# Mutating a minibinder against a Bacteroidota ACT domain

The target was an ACT domain-containing protein from Bacteroidota, possibly one domain of a longer chain. Its site comprised a helix, neighbouring strands and the loops around them.

Target sequence: MSSEGNRIVSAKWTTHKILSFLTRIRIMGIDKIGMFNEISNLISKELSINMRTINIEVHDGIFEGILDLYVHNTKDLNNLIMNLIKIKGIDSVRRIETIEG

Starting 72-residue minibinder: NEEEEEEEEEKEKRLARAQGPILNRIFRIRALLRKGATRSVLSIEFDEVATITLELPDGRILVLRMPVKLPQ

Here is the predicted structure of the unmutated complex.
Amino acid sequence: MSSEGNRIVSAKWTTHKILSFLTRIRIMGIDKIGMFNEISNLISKELSINMRTINIEVHDGIFEGILDLYVHNTKDLNNLIMNLIKIKGIDSVRRIETIEG
Amino acid sequence: NEEEEEEEEEKEKRLARAQGPILNRIFRIRALLRKGATRSVLSIEFDEVATITLELPDGRILVLRMPVKLPQ
């Protein structure tokens, strides 16, 4: 470390506090039996992602879900999206902006 | 402080994992109440209490509140 050899170790701050940010995704698809349970189990049980709000509308067998989630980074969000699209019944999953304009 | 951060992460994960069972219960309730209706609206907000708003087939609104408890 330093040739001065003193308590410079005091300068090591830890940044392990991992911040999460609120993000919104839209899920579109066909209303299939068991699909919502697969969605909840993926987000909650498998990925341990905290959900803030969930809005689901179904019209004539077609569903739209708007979910507000707390994720730690963009890579975790993309991982979630990739896994969601694999669920039978889901046609698209997109990040959308949370600010209403 | 690494130990404190790890404790906070584990609490966050346990809280997130507690949400799934609540959702699965709500989805069962929705299935029973919708009775083949072609339109369904469900809204859930997670805070210290989960607040669920469900539109019934006749247009009436049902509001439920369920505590979010950490499993042991």
């Amino acid at each position: 470390m330093s040739s001065e050899g003193n308590r410079i170790v005091s300068a090591k701050w830890t940044t392990h506090k991992i911040l999460s940010f609120l993000t919104r995704i839209r899920i579109m698809g066909i209303d299939k039996i068991g699909m919502f349970n697969e969605i909840s189990n993926l987000i909650s049980k498998e990925l341990s992602i905290n959900m803030r709000t969930i809005n689901i509308e179904v019209h004539d067998g077609i569903f739209e879900g708007i979910l507000d989630l707390y994720v730690h980074n963009t890579k975790d969000l993309n991982n979630l999206i990739m896994n969601l699209i694999k669920i039978k019944g889901i046609d698209s999953v997109r990040r959308i902006e949370t600010i209403e304009g | 402080n690494e130990e404190e951060e790890e404790e906070e992460e584990e609490k966050e994960k346990r809280l997130a994992r507690a949400q799934g069972p609540i959702l699965n219960r709500i989805f069962r309730i929705r299935a029973l109440l919708r009775k083949g209706a072609t339109r369904s609206v469900l809204s859930i907000e997670f805070d210290e209490v989960a607040t669920i708003t469900l539109e019934l087939p006749d247009g009436r609104i049902l509001v439920l509140r369920m505590p979010v408890k950490l499993p042991q």

The binder's first helix lay across target F36, S40, S44 and M51, while its first strand paired with the target's backbone from R52 to D60. All structures and binding outcomes here came from computation, not measurement. Each variant was made from, and compared with, the current lead, initially the starting design.

## R30->Q

R30->Q left predicted binding essentially unchanged and was not kept. Glutamine gave up the helix's salt bridge from this position to target D31, which suggested that the charge pair was dispensable.

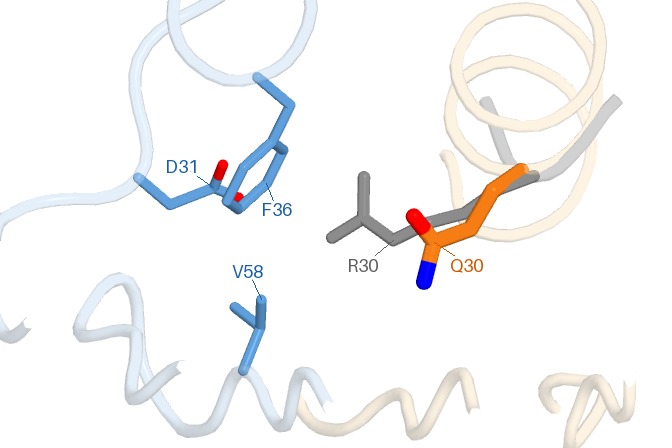
R30->Q near target D31, F36 and V58, with the old side chain gray, the new one orange and target residues blue. Throughout, dashed lines are the polar contacts of just the one model drawn; the text follows the consensus of the predictions, so the two can differ.

## E45->L

E45->L was expected to enhance affinity, and it became the current lead. This strand glutamate had formed a salt bridge with target R52 and rested against T53. Leucine instead packed against R52, perhaps suiting the arginine's aliphatic stem, and binder R39 gained a salt bridge to target E57.

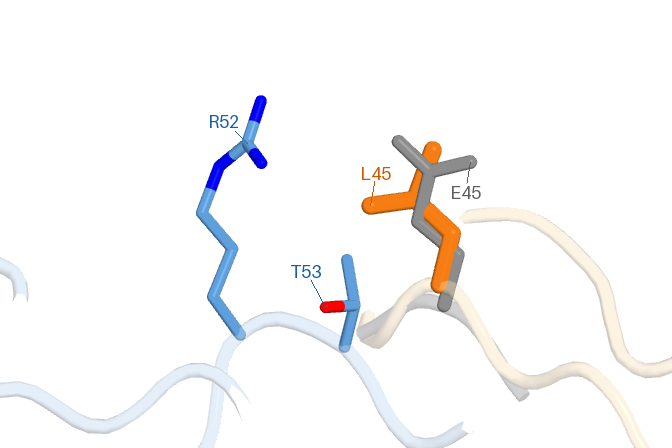
E45->L beside target R52 and T53.

## T38->L

With T38->L, predicted binding fell sharply. In the current lead, this strand threonine only grazed target V58, H59 and D60, yet the variant could not be placed reliably. Such faint contacts did not explain the loss.

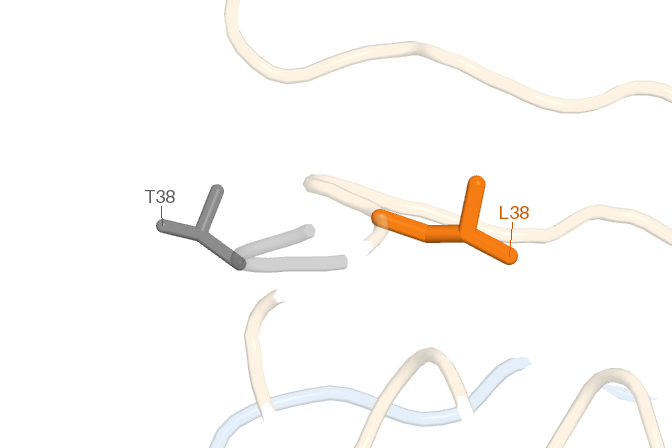
T38->L, with the variant superimposed on the current lead's pose.

## Q19->E + S40->A + I44->V

Together, Q19->E + S40->A + I44->V were expected to reduce affinity greatly. No dependable pose remained. Helix residue Q19 had contacted target M51, while the binder's S40 and I44 had paired with the target strand. Valine may have been too short to preserve packing against target I54, but this variant could not separate the mutations.

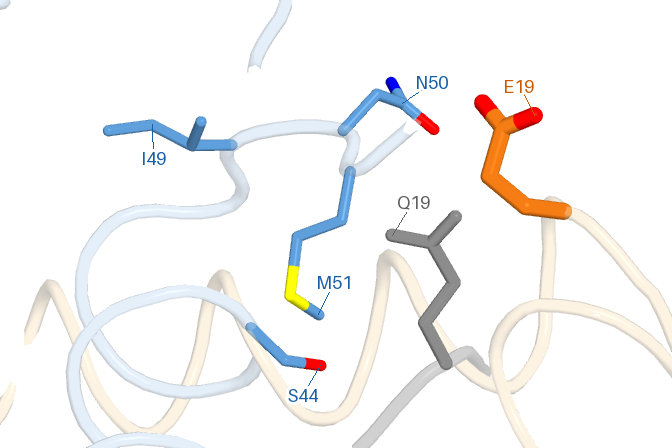
Q19->E near target S44, I49, N50 and M51, superimposed on the current lead's pose.

## R34->N + V41->K + F46->Y

Predicted binding was much reduced by R34->N + V41->K + F46->Y. Asparagine lost the salt bridge to target D31, and lysine only brushed target E57, where valine had packed. In the loop, tyrosine retained contact with target M51 and R52 but not I54. Any of these losses could have mattered.

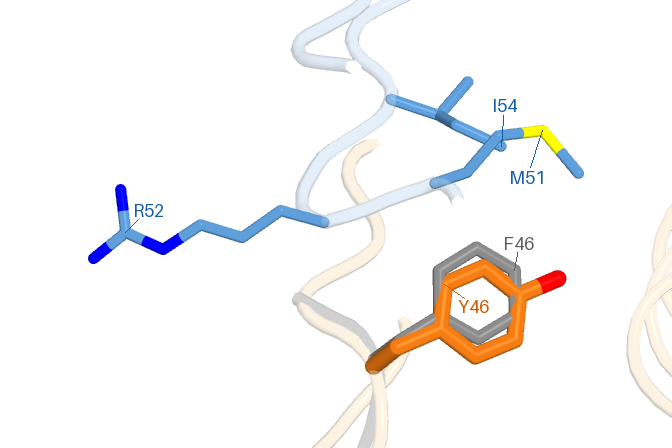
F46->Y beside target M51, R52 and I54.

## A18->P

A18->P reduced predicted binding. Both residues made only glancing contact with target S44, but binder E12 and A16 lost hydrogen bonds to the target. Proline, which lacks a backbone NH, probably disturbed the helix that positioned them.

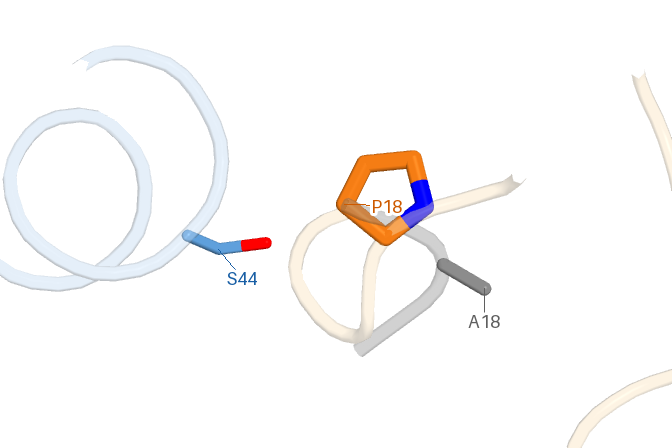
A18->P near target S44.

## L42->S

A large drop in predicted binding followed L42->S, with no convincing pose. Leucine's backbone had bonded to target I56, which serine could also do in principle. The missing hydrophobic side chain may therefore have supported the strand or its packing.

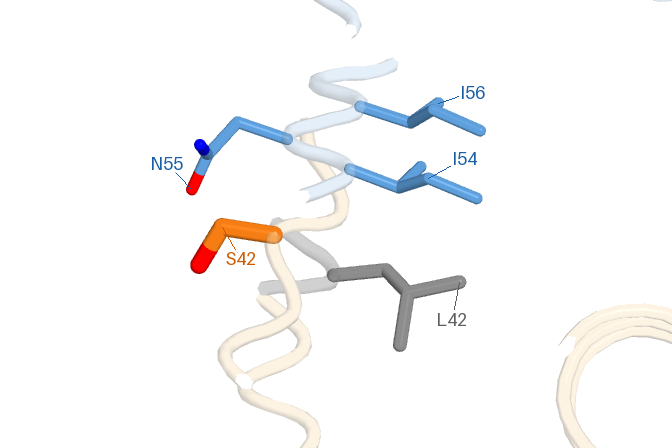
L42->S near target I54, N55 and I56, superimposed on the current lead's pose.

## L23->P

L23->P was expected to reduce affinity severely. Leucine had nestled against target S40, M51 and I54, whereas proline held no lasting contact and the binder shifted. Lost packing and a distorted helix were both plausible causes.

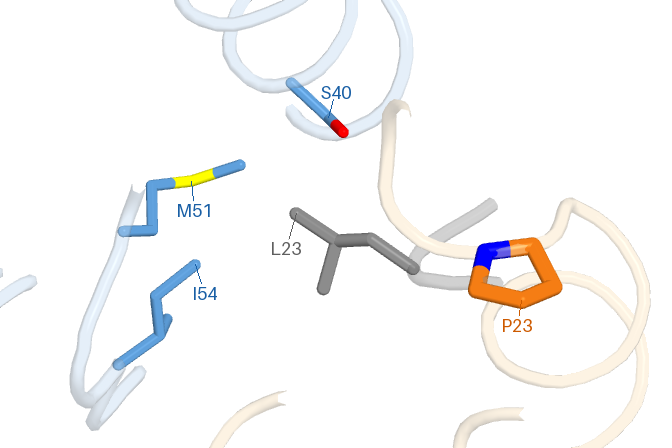
L23->P near target S40, M51 and I54.

## E9->L + N24->R + R39->M

The combination E9->L + N24->R + R39->M greatly reduced predicted binding and left the pose uncertain. E9 had been peripheral, but N24 had hydrogen-bonded to target N37, S40 and N41, and R39 had paired with target E57. Crowding that polar patch or removing the salt bridge might have been responsible.

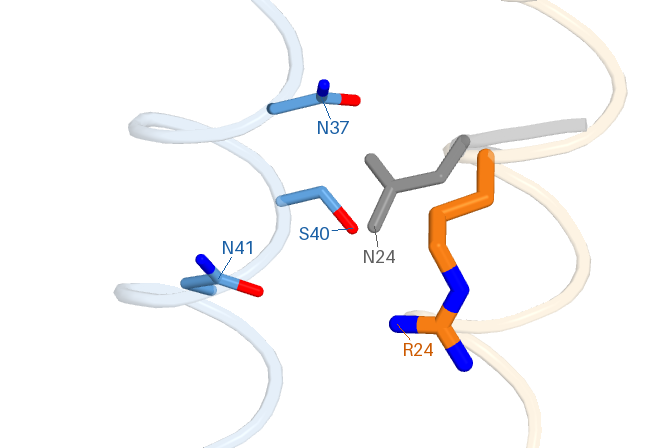
N24->R beside target N37, S40 and N41.

## E4->R + E12->R + L23->M

Predicted binding stayed about the same with E4->R + E12->R + L23->M, which was not adopted. Position 4 remained free, and R12 kept the backbone hydrogen bond to target N50 while losing the bond to H72. Methionine, also hydrophobic and helix-friendly, reproduced leucine's packing on target S40, M51 and I54.

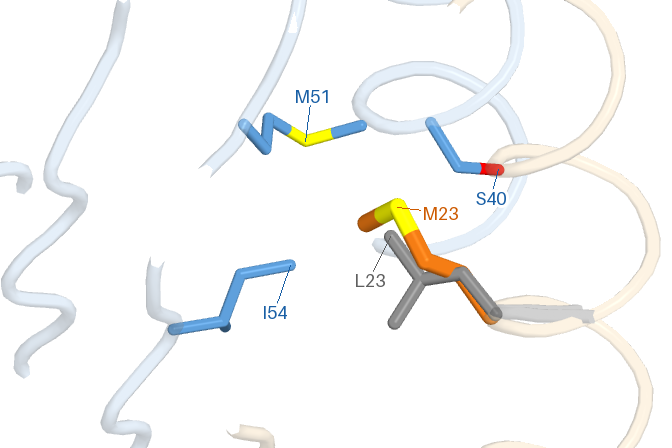
L23->M against target S40, M51 and I54.

## E8->K

E8->K made no real difference to predicted binding and was set aside. Lysine lost glutamate's contact with target I18, suggesting that this early part of the helix contributed little.

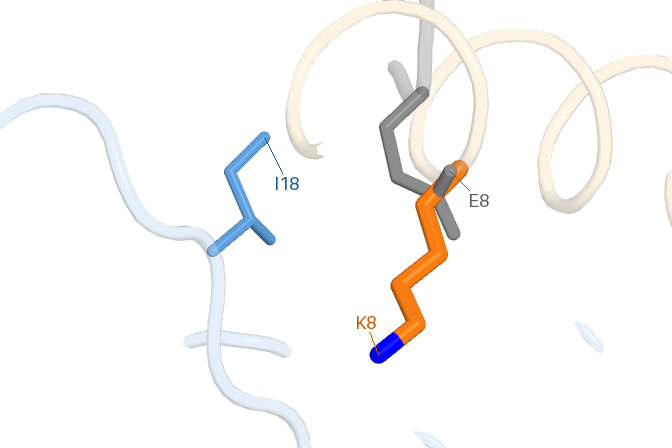
E8->K near target I18.

## F27->G

F27->G left predicted binding about level, so the current lead stood. The helix phenylalanine had covered target F36 and I56, while glycine only skimmed F36 and N37. Binder L42 now packed against F36 and I56, possibly compensating for the ring.

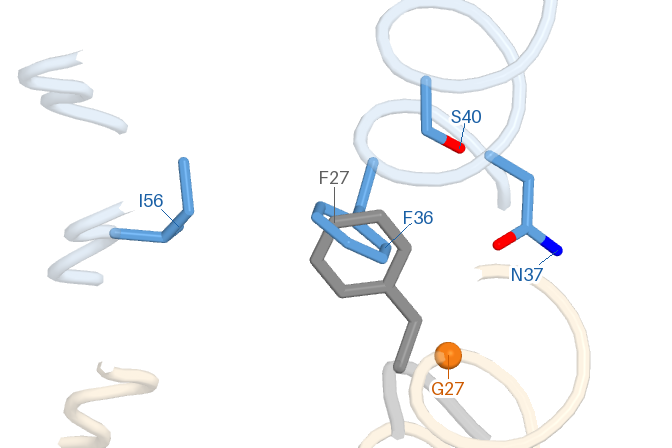
F27->G near target F36, N37, S40 and I56.

## E4->K

After E4->K, predicted binding was practically unchanged, and the mutation was dropped. Neither side chain engaged the target consistently, so the charge near the helix's start seemed unimportant.

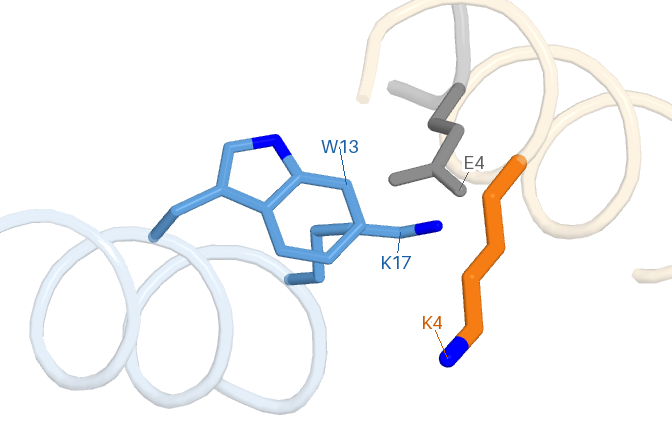
E4->K near target W13 and K17.

## A16->R

A16->R was expected to reduce affinity. Arginine kept alanine's packing against target S48, I49 and N50 and bonded to the S48 backbone, but hydrogen bonds from binder E12, position 16 and R17 to target N50, H72 and S44 disappeared. The larger side chain may have unseated the helix.

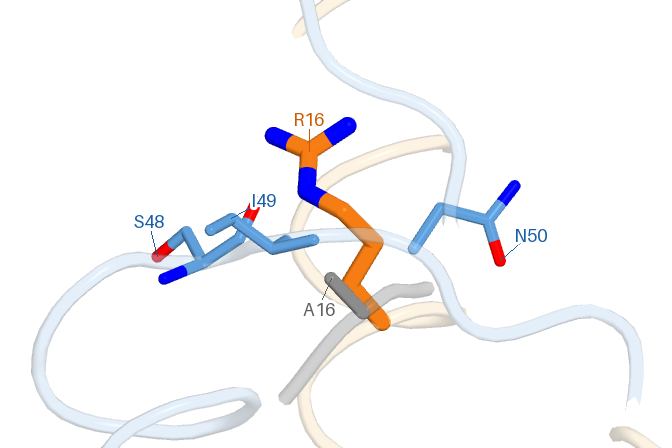
A16->R against target S48, I49 and N50.

## E4->Y + E8->N + I44->F

For E4->Y + E8->N + I44->F, predicted binding was far weaker. Neither helix substitution held a contact. Phenylalanine still paired with and packed against target I54, but neighbouring binder S43 lost its hydrogen bond to target N55. Since positions 4 and 8 had tolerated other changes, a poorly fitting ring was the likeliest, though unproven, cause.

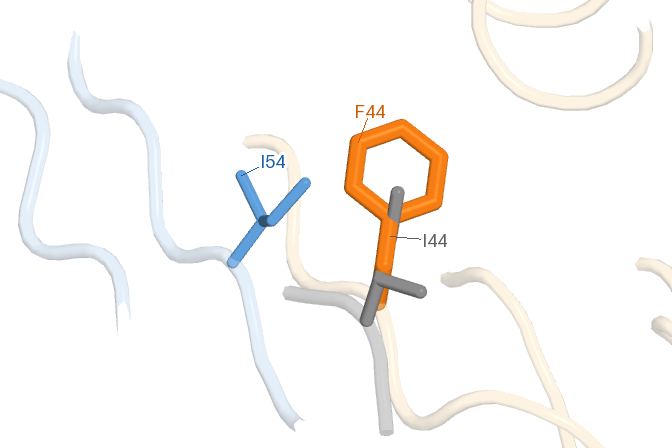
I44->F against target I54.

## A16->D + R17->K + N24->S

A16->D + R17->K + N24->S markedly reduced predicted binding. Aspartate hardly reached the target loop where alanine had packed, and lysine lost arginine's bonds to target S44 and S48. Serine bonded to target S40 but not N37 or N41. The helix's hold appeared to loosen at several points.

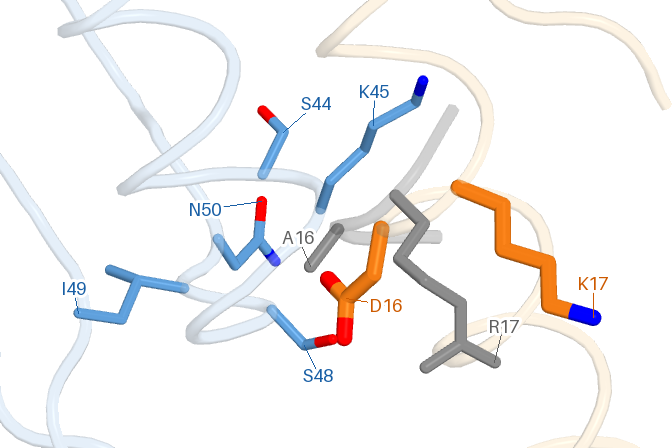
A16->D and R17->K near target S44, K45, S48, I49 and N50.

## E5->S + E12->I + R30->K

Predicted binding held roughly steady under E5->S + E12->I + R30->K, which was not carried forward. Position 5 stayed marginal, isoleucine lost the bonds to target N50 and H72, and lysine lost the contacts with target D31 and F36. These interactions seemed expendable.

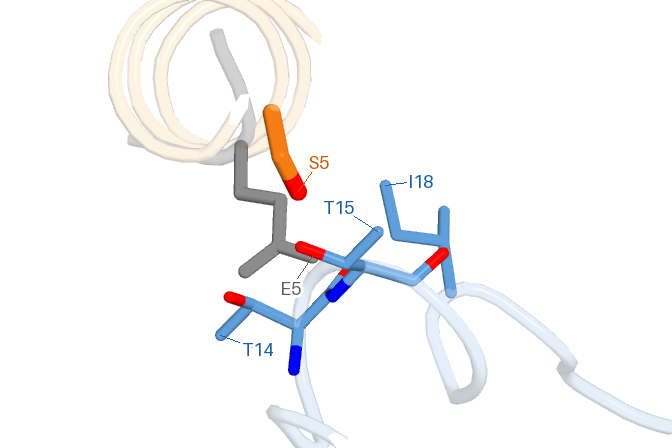
E5->S near target T14, T15 and I18, with the earlier binder superimposed on the new pose.

## Q19->E + R30->M + S40->A

Q19->E + R30->M + S40->A improved predicted binding and became the current lead. E19 kept its bond to the target M51 backbone and now packed against N50, while A40 preserved strand pairing with target V58. Methionine traded the salt bridge to target D31 for hydrophobic contact with V58, joined by binder R34.

No single mutation could take the credit. However, Q19->E and S40->A had also accompanied I44->V, which cast suspicion on valine for that earlier loss.

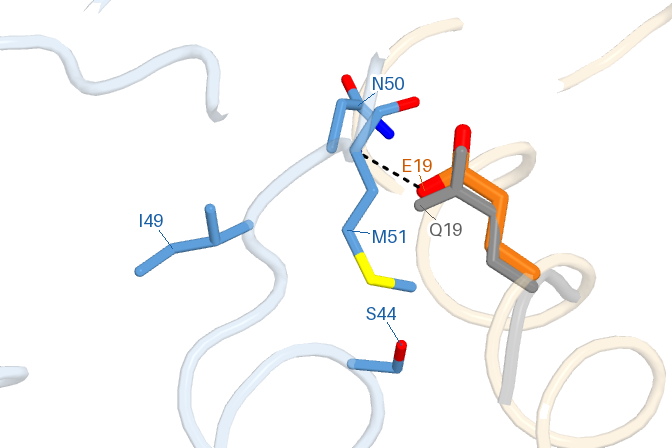
Q19->E beside target S44, I49, N50 and M51.

## E4->A + E5->N + F27->W

E4->A + E5->N + F27->W left predicted binding much as it was and was not retained. Positions 4 and 5 remained peripheral. Tryptophan extended the packing on target F36 and I56 to F63, but binder L23 lost target I54, and binder M30 and R34 lost target V58, perhaps cancelling the gain.

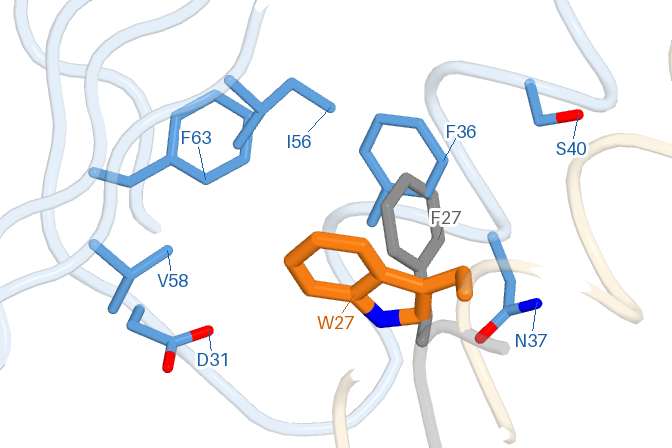
F27->W among target F36, I56, V58 and F63.

## The final design

The best design overall carried Q19->E + R30->M + S40->A + E45->L. It had a confidently modelled interface and was expected to bind more tightly than the starting design.

Final sequence: NEEEEEEEEEKEKRLARAEGPILNRIFRIMALLRKGATRAVLSILFDEVATITLELPDGRILVLRMPVKLPQ

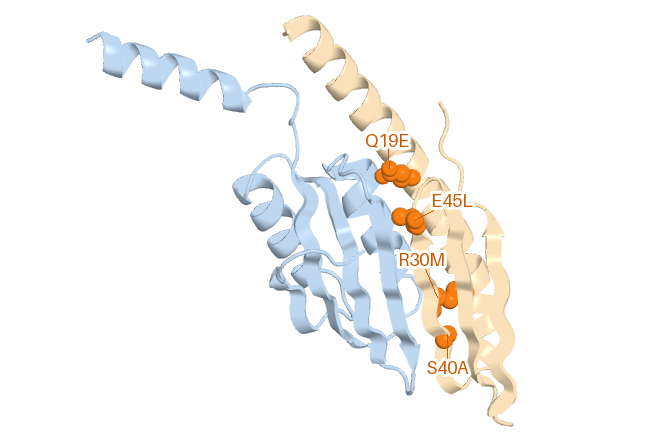
The final complex, with the target pale blue, the binder pale orange and side chains that differ from the start as orange spheres.

## What this target wants

The predictions favored a binder strand paired with the target's backbone from R52 to V58, with an intact helix alongside. On that strand they favored T38 over leucine, L42 over serine and leucine over glutamate at 45. Isoleucine looked safest at 44, against target I54, although its replacements appeared only in combinations.

On the binder's helix, they favored small alanine at 16 and leucine or methionine at 23, facing target M51 and I54. Methionine at 30, against target V58, belonged to an improved combination. More tentatively, they supported keeping binder N24 for hydrogen bonding, R34 and R39 for salt bridges, and V41 and F46 for packing.

Binder positions 4, 5, 8, 12 and 27 tolerated varied side chains. The changes most clearly disfavored by the predictions were proline within the contacting helix, bulk at 16 or 38, and a small polar residue at 42.